Biochemist: The target is a fibronectin type-III domain of human pikachurin, and the binder is a helical miniprotein of 93 residues.

The target sequence is: PPLDIKLGALNCTAFSIQWKMPRHPGSPILGYTVFYSEVGADKSLQEQLHSVPLSRDIPTTEEVIGDLKPGTEYRVSIAAYSQAGKGRLSSPRHVTTLSQ

The starting binder is: DMAELFKALEKVAKEPGARPYRDGIFTVMFALNLGRKLDLSKYSVSNLRQMERALRYVLRNKRKKFSKKQIKRMEKLFREVRRELRRREAAAQ

Co-folded model of the target and the binder:
Amino acid sequence: PPLDIKLGALNCTAFSIQWKMPRHPGSPILGYTVFYSEVGADKSLQEQLHSVPLSRDIPTTEEVIGDLKPGTEYRVSIAAYSQAGKGRLSSPRHVTTLSQ
Amino acid sequence: DMAELFKALEKVAKEPGARPYRDGIFTVMFALNLGRKLDLSKYSVSNLRQMERALRYVLRNKRKKFSKKQIKRMEKLFREVRRELRRREAAAQ
Repeated sequence: PPLDIKLGALNCTAFSIQWKMPRHPGSPILGYTVFYSEVGADKSLQEQLHSVPLSRDIPTTEEVIGDLKPGTEYRVSIAAYSQAGKGRLSSPRHVTTLSQ
Repeated sequence: DMAELFKALEKVAKEPGARPYRDGIFTVMFALNLGRKLDLSKYSVSNLRQMERALRYVLRNKRKKFSKKQIKRMEKLFREVRRELRRREAAAQ
């Protein structure tokens, strides 16, 4: 799984996520998908996705997830994808967007 | 172009009915992003099968969400994935 995951509320409608790529994961990383949902919502119906294809230069290790509800707690996980398949999903972490 | 295709694939992956195909759809998206660097011989059989199932699902059920050019790109990848899987089966004999 991606390493050293850091979440932070950025503003009332966004949070940021930082991570490190797995070190030499056996197969080259092709991209990442961030999975997030509102705490308390039906995860199967409300889970949101943000895909981060890897650029050819430097692995992307930071993203901003916007268009969120203010003052709302989100459960967030991330997985790396390689030619071997989906890597392990990170343990879920929580972040709460700021109140207005 | 490719950003529009990725956006459309991501939207399909969010649908509840697409849940069994999500990992395959993401793998397809990332494979398409590689472009000329794509080398299916480096993919695991399991990953190739996930790609095959996802491509079959999208091409059978979600064509209206994509342009003709996007469909052609996915059909090409579908044929390549199936060809590689058959090569692997023959090599296993």

What is the site like?

Structural biologist: It is a face of strands bearing aliphatic and aromatic side chains, bordered by loops and a short helical stretch. All structures and outcomes here are computed rather than measured, with each effect drawn from a comparison of predicted interfaces.

Biochemist: The first trial changes binder lysine 42 to tyrosine, in a loop where the lysine grazes target Gln83. How does the variant bind compared with the start?

Structural biologist: It is predicted to bind more weakly, so Lys42 stays. The variant cannot be placed reliably on the target, which leaves no contacts to explain the loss.

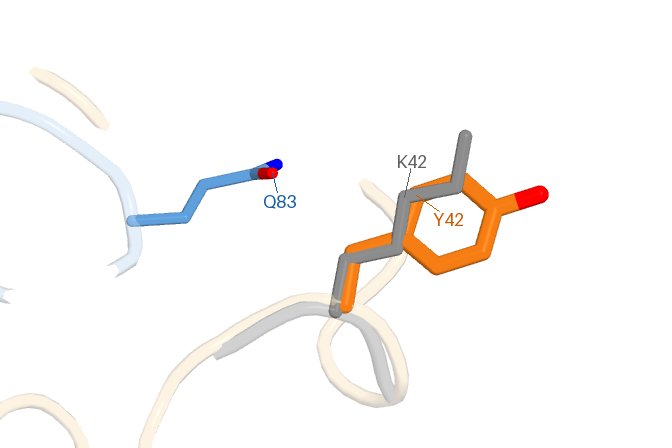
Binder lysine 42 to tyrosine, overlaid on the earlier pose near target Gln83, with the old side chain gray, the new one orange and target residues blue. In every panel, a dashed line is a polar contact in that particular model; the text follows the consensus of the predictions, so the two can differ.

Biochemist: Binder Asn47, in helix 3, hydrogen-bonds to the backbone of target Ser82 and Gln83 and lies against Gln83, Ala84 and Gly85. If we change asparagine 47 to valine, do we lose affinity?

Structural biologist: No, we are predicted to gain it, and Val47 is carried forward. It rests on target Ala84 without those hydrogen bonds. A compact nonpolar group may suit the alanine's methyl better than an amide that must shed water.

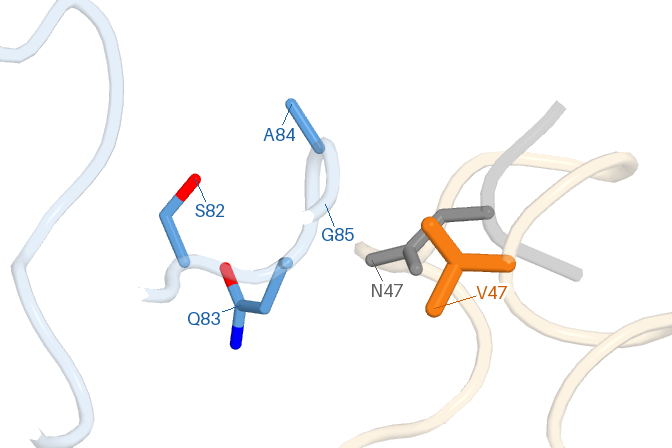
Binder asparagine 47 to valine, beside target Ser82, Gln83, Ala84 and Gly85.

Biochemist: Binder Phe26, in helix 2, contacts target Thr33, Phe35, Leu49 and Tyr81. True or false: phenylalanine 26 to isoleucine would boost affinity.

Structural biologist: True, predicted affinity goes up, and Ile26 is kept. It touches target Phe35 and Tyr81. Binder Asp23 gains a salt bridge to target Lys86, while binder Phe6 and Phe30 reach target Ser51 and Val52 respectively, though some other packing on Ser51 and Tyr81 goes. The smaller side chain may let its neighbours settle better.

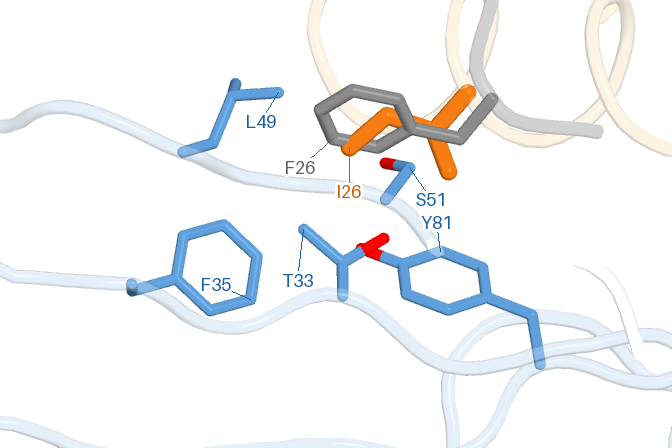
Binder phenylalanine 26 to isoleucine, among target Thr33, Phe35, Leu49, Ser51 and Tyr81.

Biochemist: Binder Arg88, in helix 4, has no lasting contact with the target. Is arginine 88 to serine affinity-enhancing, affinity-reducing or neutral?

Structural biologist: Neutral in the prediction, so it is not adopted. Serine makes no stable contact either, probably because the position lies outside the interface.

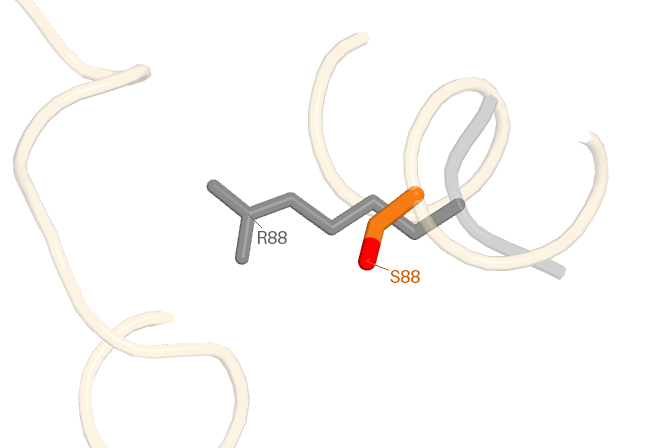
Binder arginine 88 to serine, with no target residue near enough to draw.

Biochemist: Binder Val47 rests on target Ala84. How does valine 47 to phenylalanine compare with the best design so far?

Structural biologist: It is predicted to bind far more weakly, and valine stays. The ring lies against target Gly85 and Lys86, and binder Asp23 loses its hydrogen bond to target Tyr81. Being nonpolar seems insufficient here, as the extra bulk probably disturbs the neighbouring polar contact.

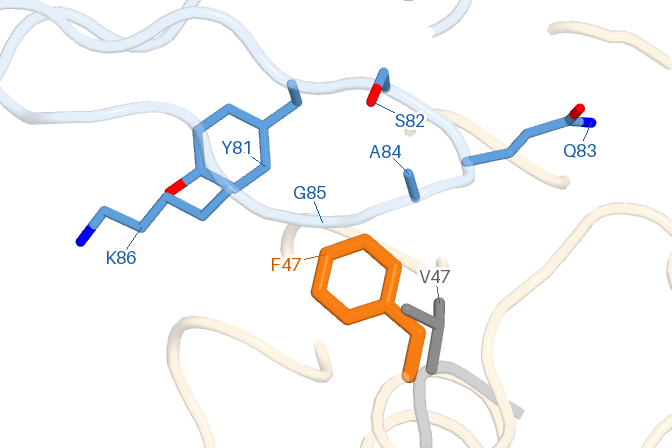
Binder valine 47 to phenylalanine, alongside target Tyr81 through Lys86.

Biochemist: Binder Asp23, in helix 2, bonds with target Tyr81 and Lys86, while binder Lys42 now leans on target Gln83. If we change aspartate 23 to tyrosine and lysine 42 to leucine, do we lose affinity?

Structural biologist: Yes, computed affinity falls, and neither is kept. Tyr23 touches target Phe35 and Lys86 but lacks the hydrogen bond and salt bridge, while Leu42 still meets Gln83. Binder Val47 shifts from target Ala84 to Gly85, and some packing on target Tyr32 and Pro53 goes. Losing the carboxylate is a plausible cause, but the trial does not separate the replacements.

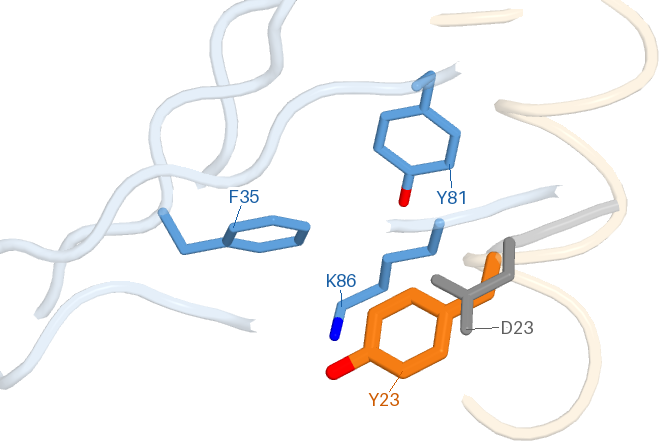
Binder aspartate 23 to tyrosine, near target Phe35, Tyr81 and Lys86.

Biochemist: Take binder Asp23 alone, with those same partners. True or false: aspartate 23 to arginine would boost affinity.

Structural biologist: False; predicted affinity drops steeply, so Asp23 remains. The binder docks differently, with Arg23 against target Leu30 and hydrogen-bonded to Gln83. A long, positive side chain probably cannot occupy the aspartate's place beside the positive Lys86.

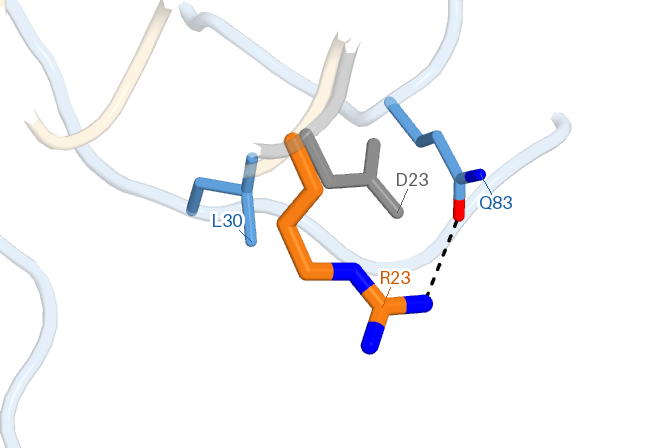
Binder aspartate 23 to arginine, with the old binder overlaid on the new pose near target Leu30 and Gln83.

Biochemist: Binder Ile26 touches target Phe35 and Tyr81, and binder Lys42 touches target Gln83. How would you classify isoleucine 26 to phenylalanine together with lysine 42 to glutamate?

Structural biologist: Strongly affinity-reducing, as modelled, and both are dropped. No dependable binding arrangement emerges, so contacts cannot explain it. Undoing the earlier gain at position 26 may contribute, but the glutamate's share is unknown.

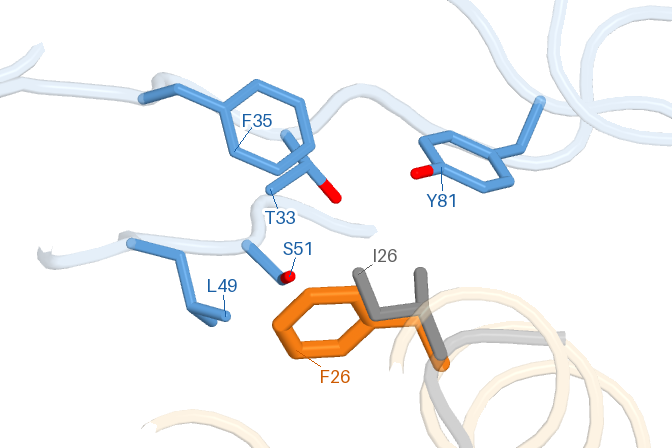
Binder isoleucine 26 to phenylalanine, overlaid on the earlier pose among target Thr33, Phe35, Leu49, Ser51 and Tyr81.

Biochemist: Binder Asp39, in a loop, brushes target Gln83, and binder Val47 sits on target Ala84. Describe binding after aspartate 39 to leucine plus valine 47 to serine.

Structural biologist: It is expected to be weaker, so the best design so far stands. Leu39 still only brushes Gln83. Ser47 hydrogen-bonds to the backbone of target Gln83, Ala84 and Gly85, and binder Ser44 gains bonds to that loop too. As with asparagine, polar bonds may not repay the cost of shedding water, although Leu39 could share the blame.

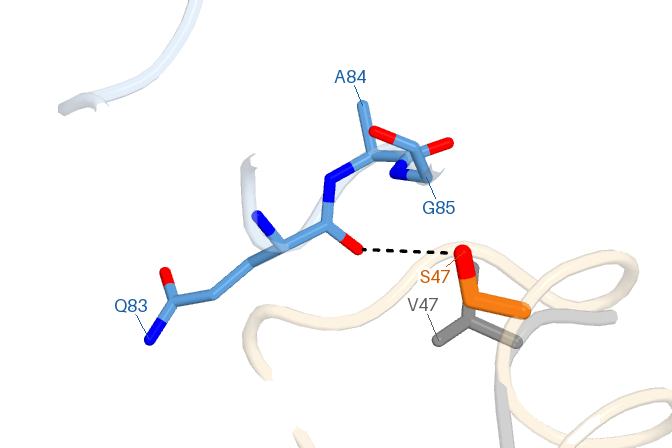
Binder valine 47 to serine, beside target Gln83, Ala84 and Gly85.

Biochemist: Binder Ala13, in helix 1, only just reaches target Leu49. Does alanine 13 to valine cost affinity?

Structural biologist: Yes, predicted affinity falls, and alanine is retained. Valine does press against Leu49, but binder Asp23 loses its salt bridge and binder Ile26 leaves target Phe35. The added bulk may wedge helix 2 away from its partners.

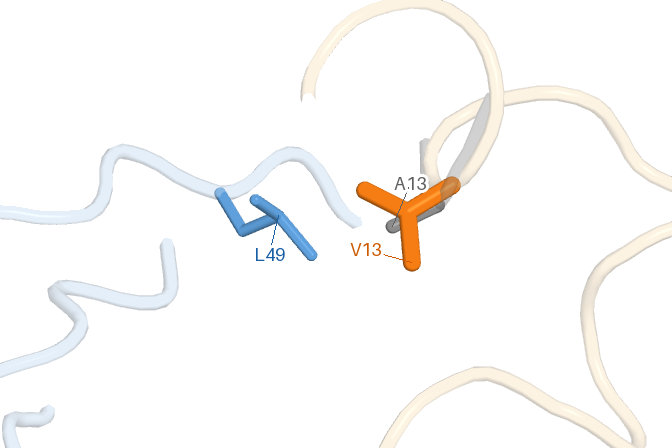
Binder alanine 13 to valine, next to target Leu49.

Biochemist: Binder Leu34, in helix 2, lies against target Leu30. True or false: leucine 34 to methionine would raise affinity.

Structural biologist: False; computed affinity stays about level, and leucine stays. Methionine makes the same contact, suggesting that either nonpolar chain can cover this patch.

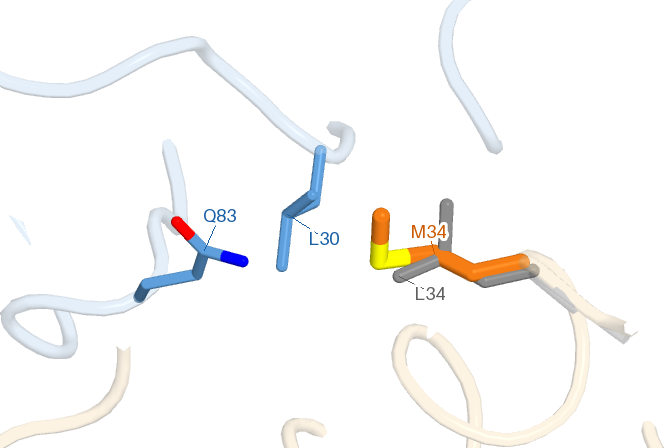
Binder leucine 34 to methionine, near target Leu30 and Gln83.

Biochemist: Binder Tyr43, a loop residue, rests against target Gln83. How would you classify tyrosine 43 to glutamate?

Structural biologist: Sharply affinity-reducing in the prediction, so Tyr43 remains. Glutamate still touches Gln83, but binder Phe30 loses target Tyr32 and binder Asn33 loses target Pro53. The ring may help brace helix 2 in a way a flexible, charged chain cannot.

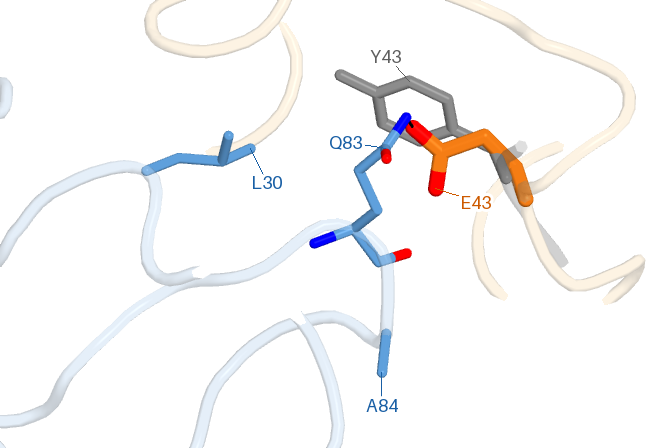
Binder tyrosine 43 to glutamate, near target Leu30, Gln83 and Ala84.

Biochemist: Return to binder Lys42, against target Gln83. How does lysine 42 to serine compare with the best design so far?

Structural biologist: It is predicted to bind about as well, and is not taken up. Serine scarcely reaches Gln83, while binder Ser44 gains a backbone hydrogen bond to that residue. The lysine's length and charge appear dispensable.

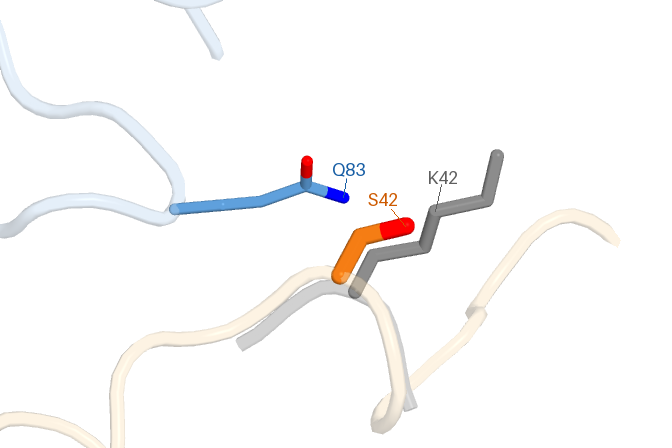
Binder lysine 42 to serine, beside target Gln83.

Biochemist: Binder Arg19, in helix 2, touches the target's Ser44 and hydrogen-bonds to its backbone. If we change arginine 19 to valine, do we lose affinity?

Structural biologist: No, modelled affinity is roughly kept, though without a gain Arg19 stays. Valine makes only glancing contact with that serine. The lost bond probably adds little, perhaps because water can replace it.

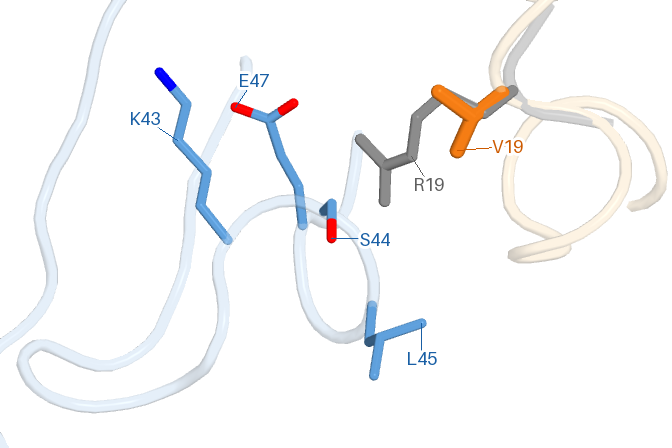
Binder arginine 19 to valine, near target Lys43, Ser44, Leu45 and Glu47.

Biochemist: Binder Glu10, in helix 1, lies on target Leu49 and hydrogen-bonds to the backbone of target Ser51. True or false: glutamate 10 to tyrosine would boost affinity.

Structural biologist: False; predicted affinity goes down a long way, and Glu10 is retained. Tyrosine still bonds to that backbone but leans on Ser51 instead of Leu49. Binder Phe6 loses target Ser51 and Pro53, and binder Phe30 trades target Val52 for Ser51. The new ring may crowd Phe6 off the surface.

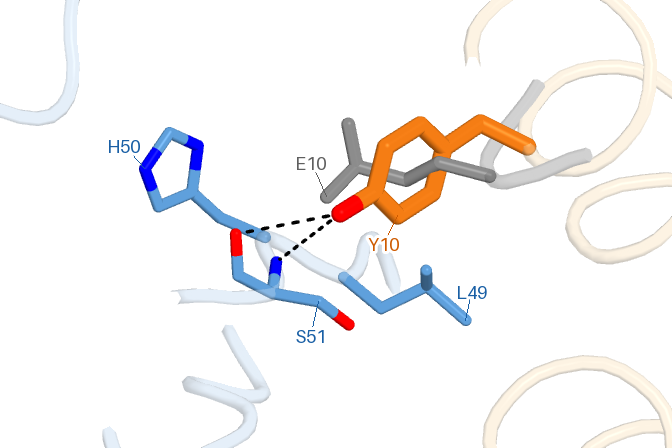
Binder glutamate 10 to tyrosine, alongside target Leu49, His50 and Ser51.

Biochemist: Binder Lys14, in helix 1, contacts target Leu49, and binder Lys42 contacts target Gln83. Classify lysine 14 to asparagine combined with lysine 42 to glutamate.

Structural biologist: Affinity-enhancing, as predicted, and both are carried forward. Asn14 touches target Gln48 and hydrogen-bonds to the backbone of Leu49, while Glu42 stays against Gln83. Binder Ile26 now reaches Leu49, and binder Ser44 forms a backbone hydrogen bond with Gln83. A short amide may suit the strand's backbone, but neither replacement is tested alone, so the credit belongs to the pair.

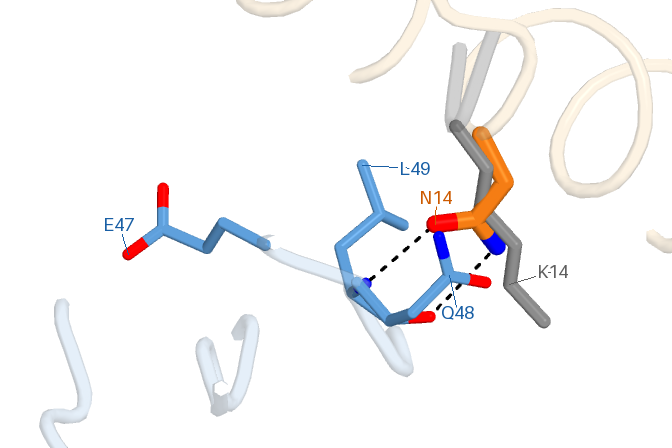
Binder lysine 14 to asparagine, beside target Glu47, Gln48 and Leu49.

Biochemist: Binder Lys37, in a loop, sits near the likewise positive target Arg56, and binder Tyr43 rests on target Gln83. Describe binding after lysine 37 to arginine with tyrosine 43 to tryptophan.

Structural biologist: It is predicted to be far weaker than for the best design so far, and neither is kept. With no trustworthy placement of the binder, any reason is tentative. Arginine preserves the possible repulsion, and tryptophan may be too large for the tyrosine's space.

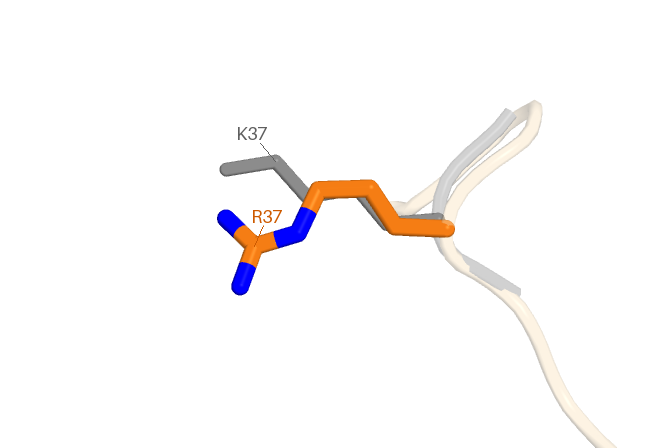
Binder lysine 37 to arginine, overlaid on the earlier pose, with no target residue near enough to draw.

Biochemist: Which design is best overall?

Structural biologist: The one combining asparagine 47 to valine, phenylalanine 26 to isoleucine, lysine 14 to asparagine and lysine 42 to glutamate. It is predicted to bind far better than the start, and its interface is modelled with confidence.

Its sequence is: DMAELFKALEKVANEPGARPYRDGIITVMFALNLGRKLDLSEYSVSVLRQMERALRYVLRNKRKKFSKKQIKRMEKLFREVRRELRRREAAAQ

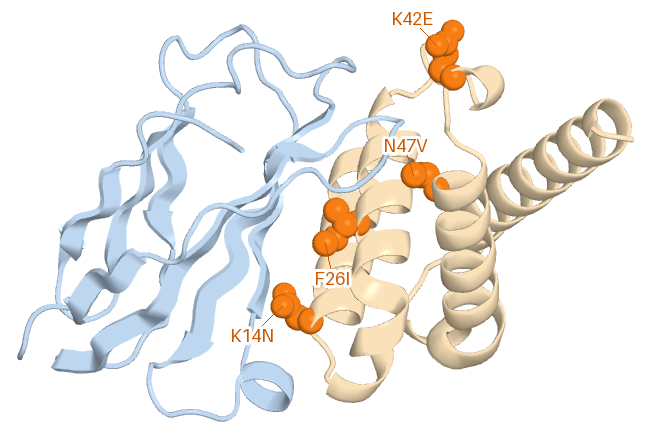
The whole final complex, with the target pale blue, the binder pale orange and side chains that differ from the start as orange spheres.

Biochemist: What does this target want from a binder?

Structural biologist: The predictions favor a nonpolar centre on helix 2. Binder Ile26 covers target Thr33, Phe35, Leu49 and Tyr81, where it does better than phenylalanine. Binder Phe30, never varied, spans target Leu30 to Tyr32, Ser51 to Pro53, and Tyr81. Leucine or methionine serves at binder position 34, and a compact valine at 47 suits target Ala84.

Around that centre, they favor particular polar partners: binder Asp23 for target Tyr81 and Lys86, and binder Glu10 for the backbone of target Ser51. They also favor keeping binder Tyr43 against target Gln83, and having binder Asn14 and Glu42 as a pair. Binder positions 19 and 88 tolerate the replacements tried, while 42 accepts serine but does worse with tyrosine.

They argue against extra bulk at binder positions 10, 13 and 47, arginine at 23 and glutamate at 43. A new local contact tends not to raise predicted affinity when it costs the bonds of binder Asp23 or displaces binder Phe6.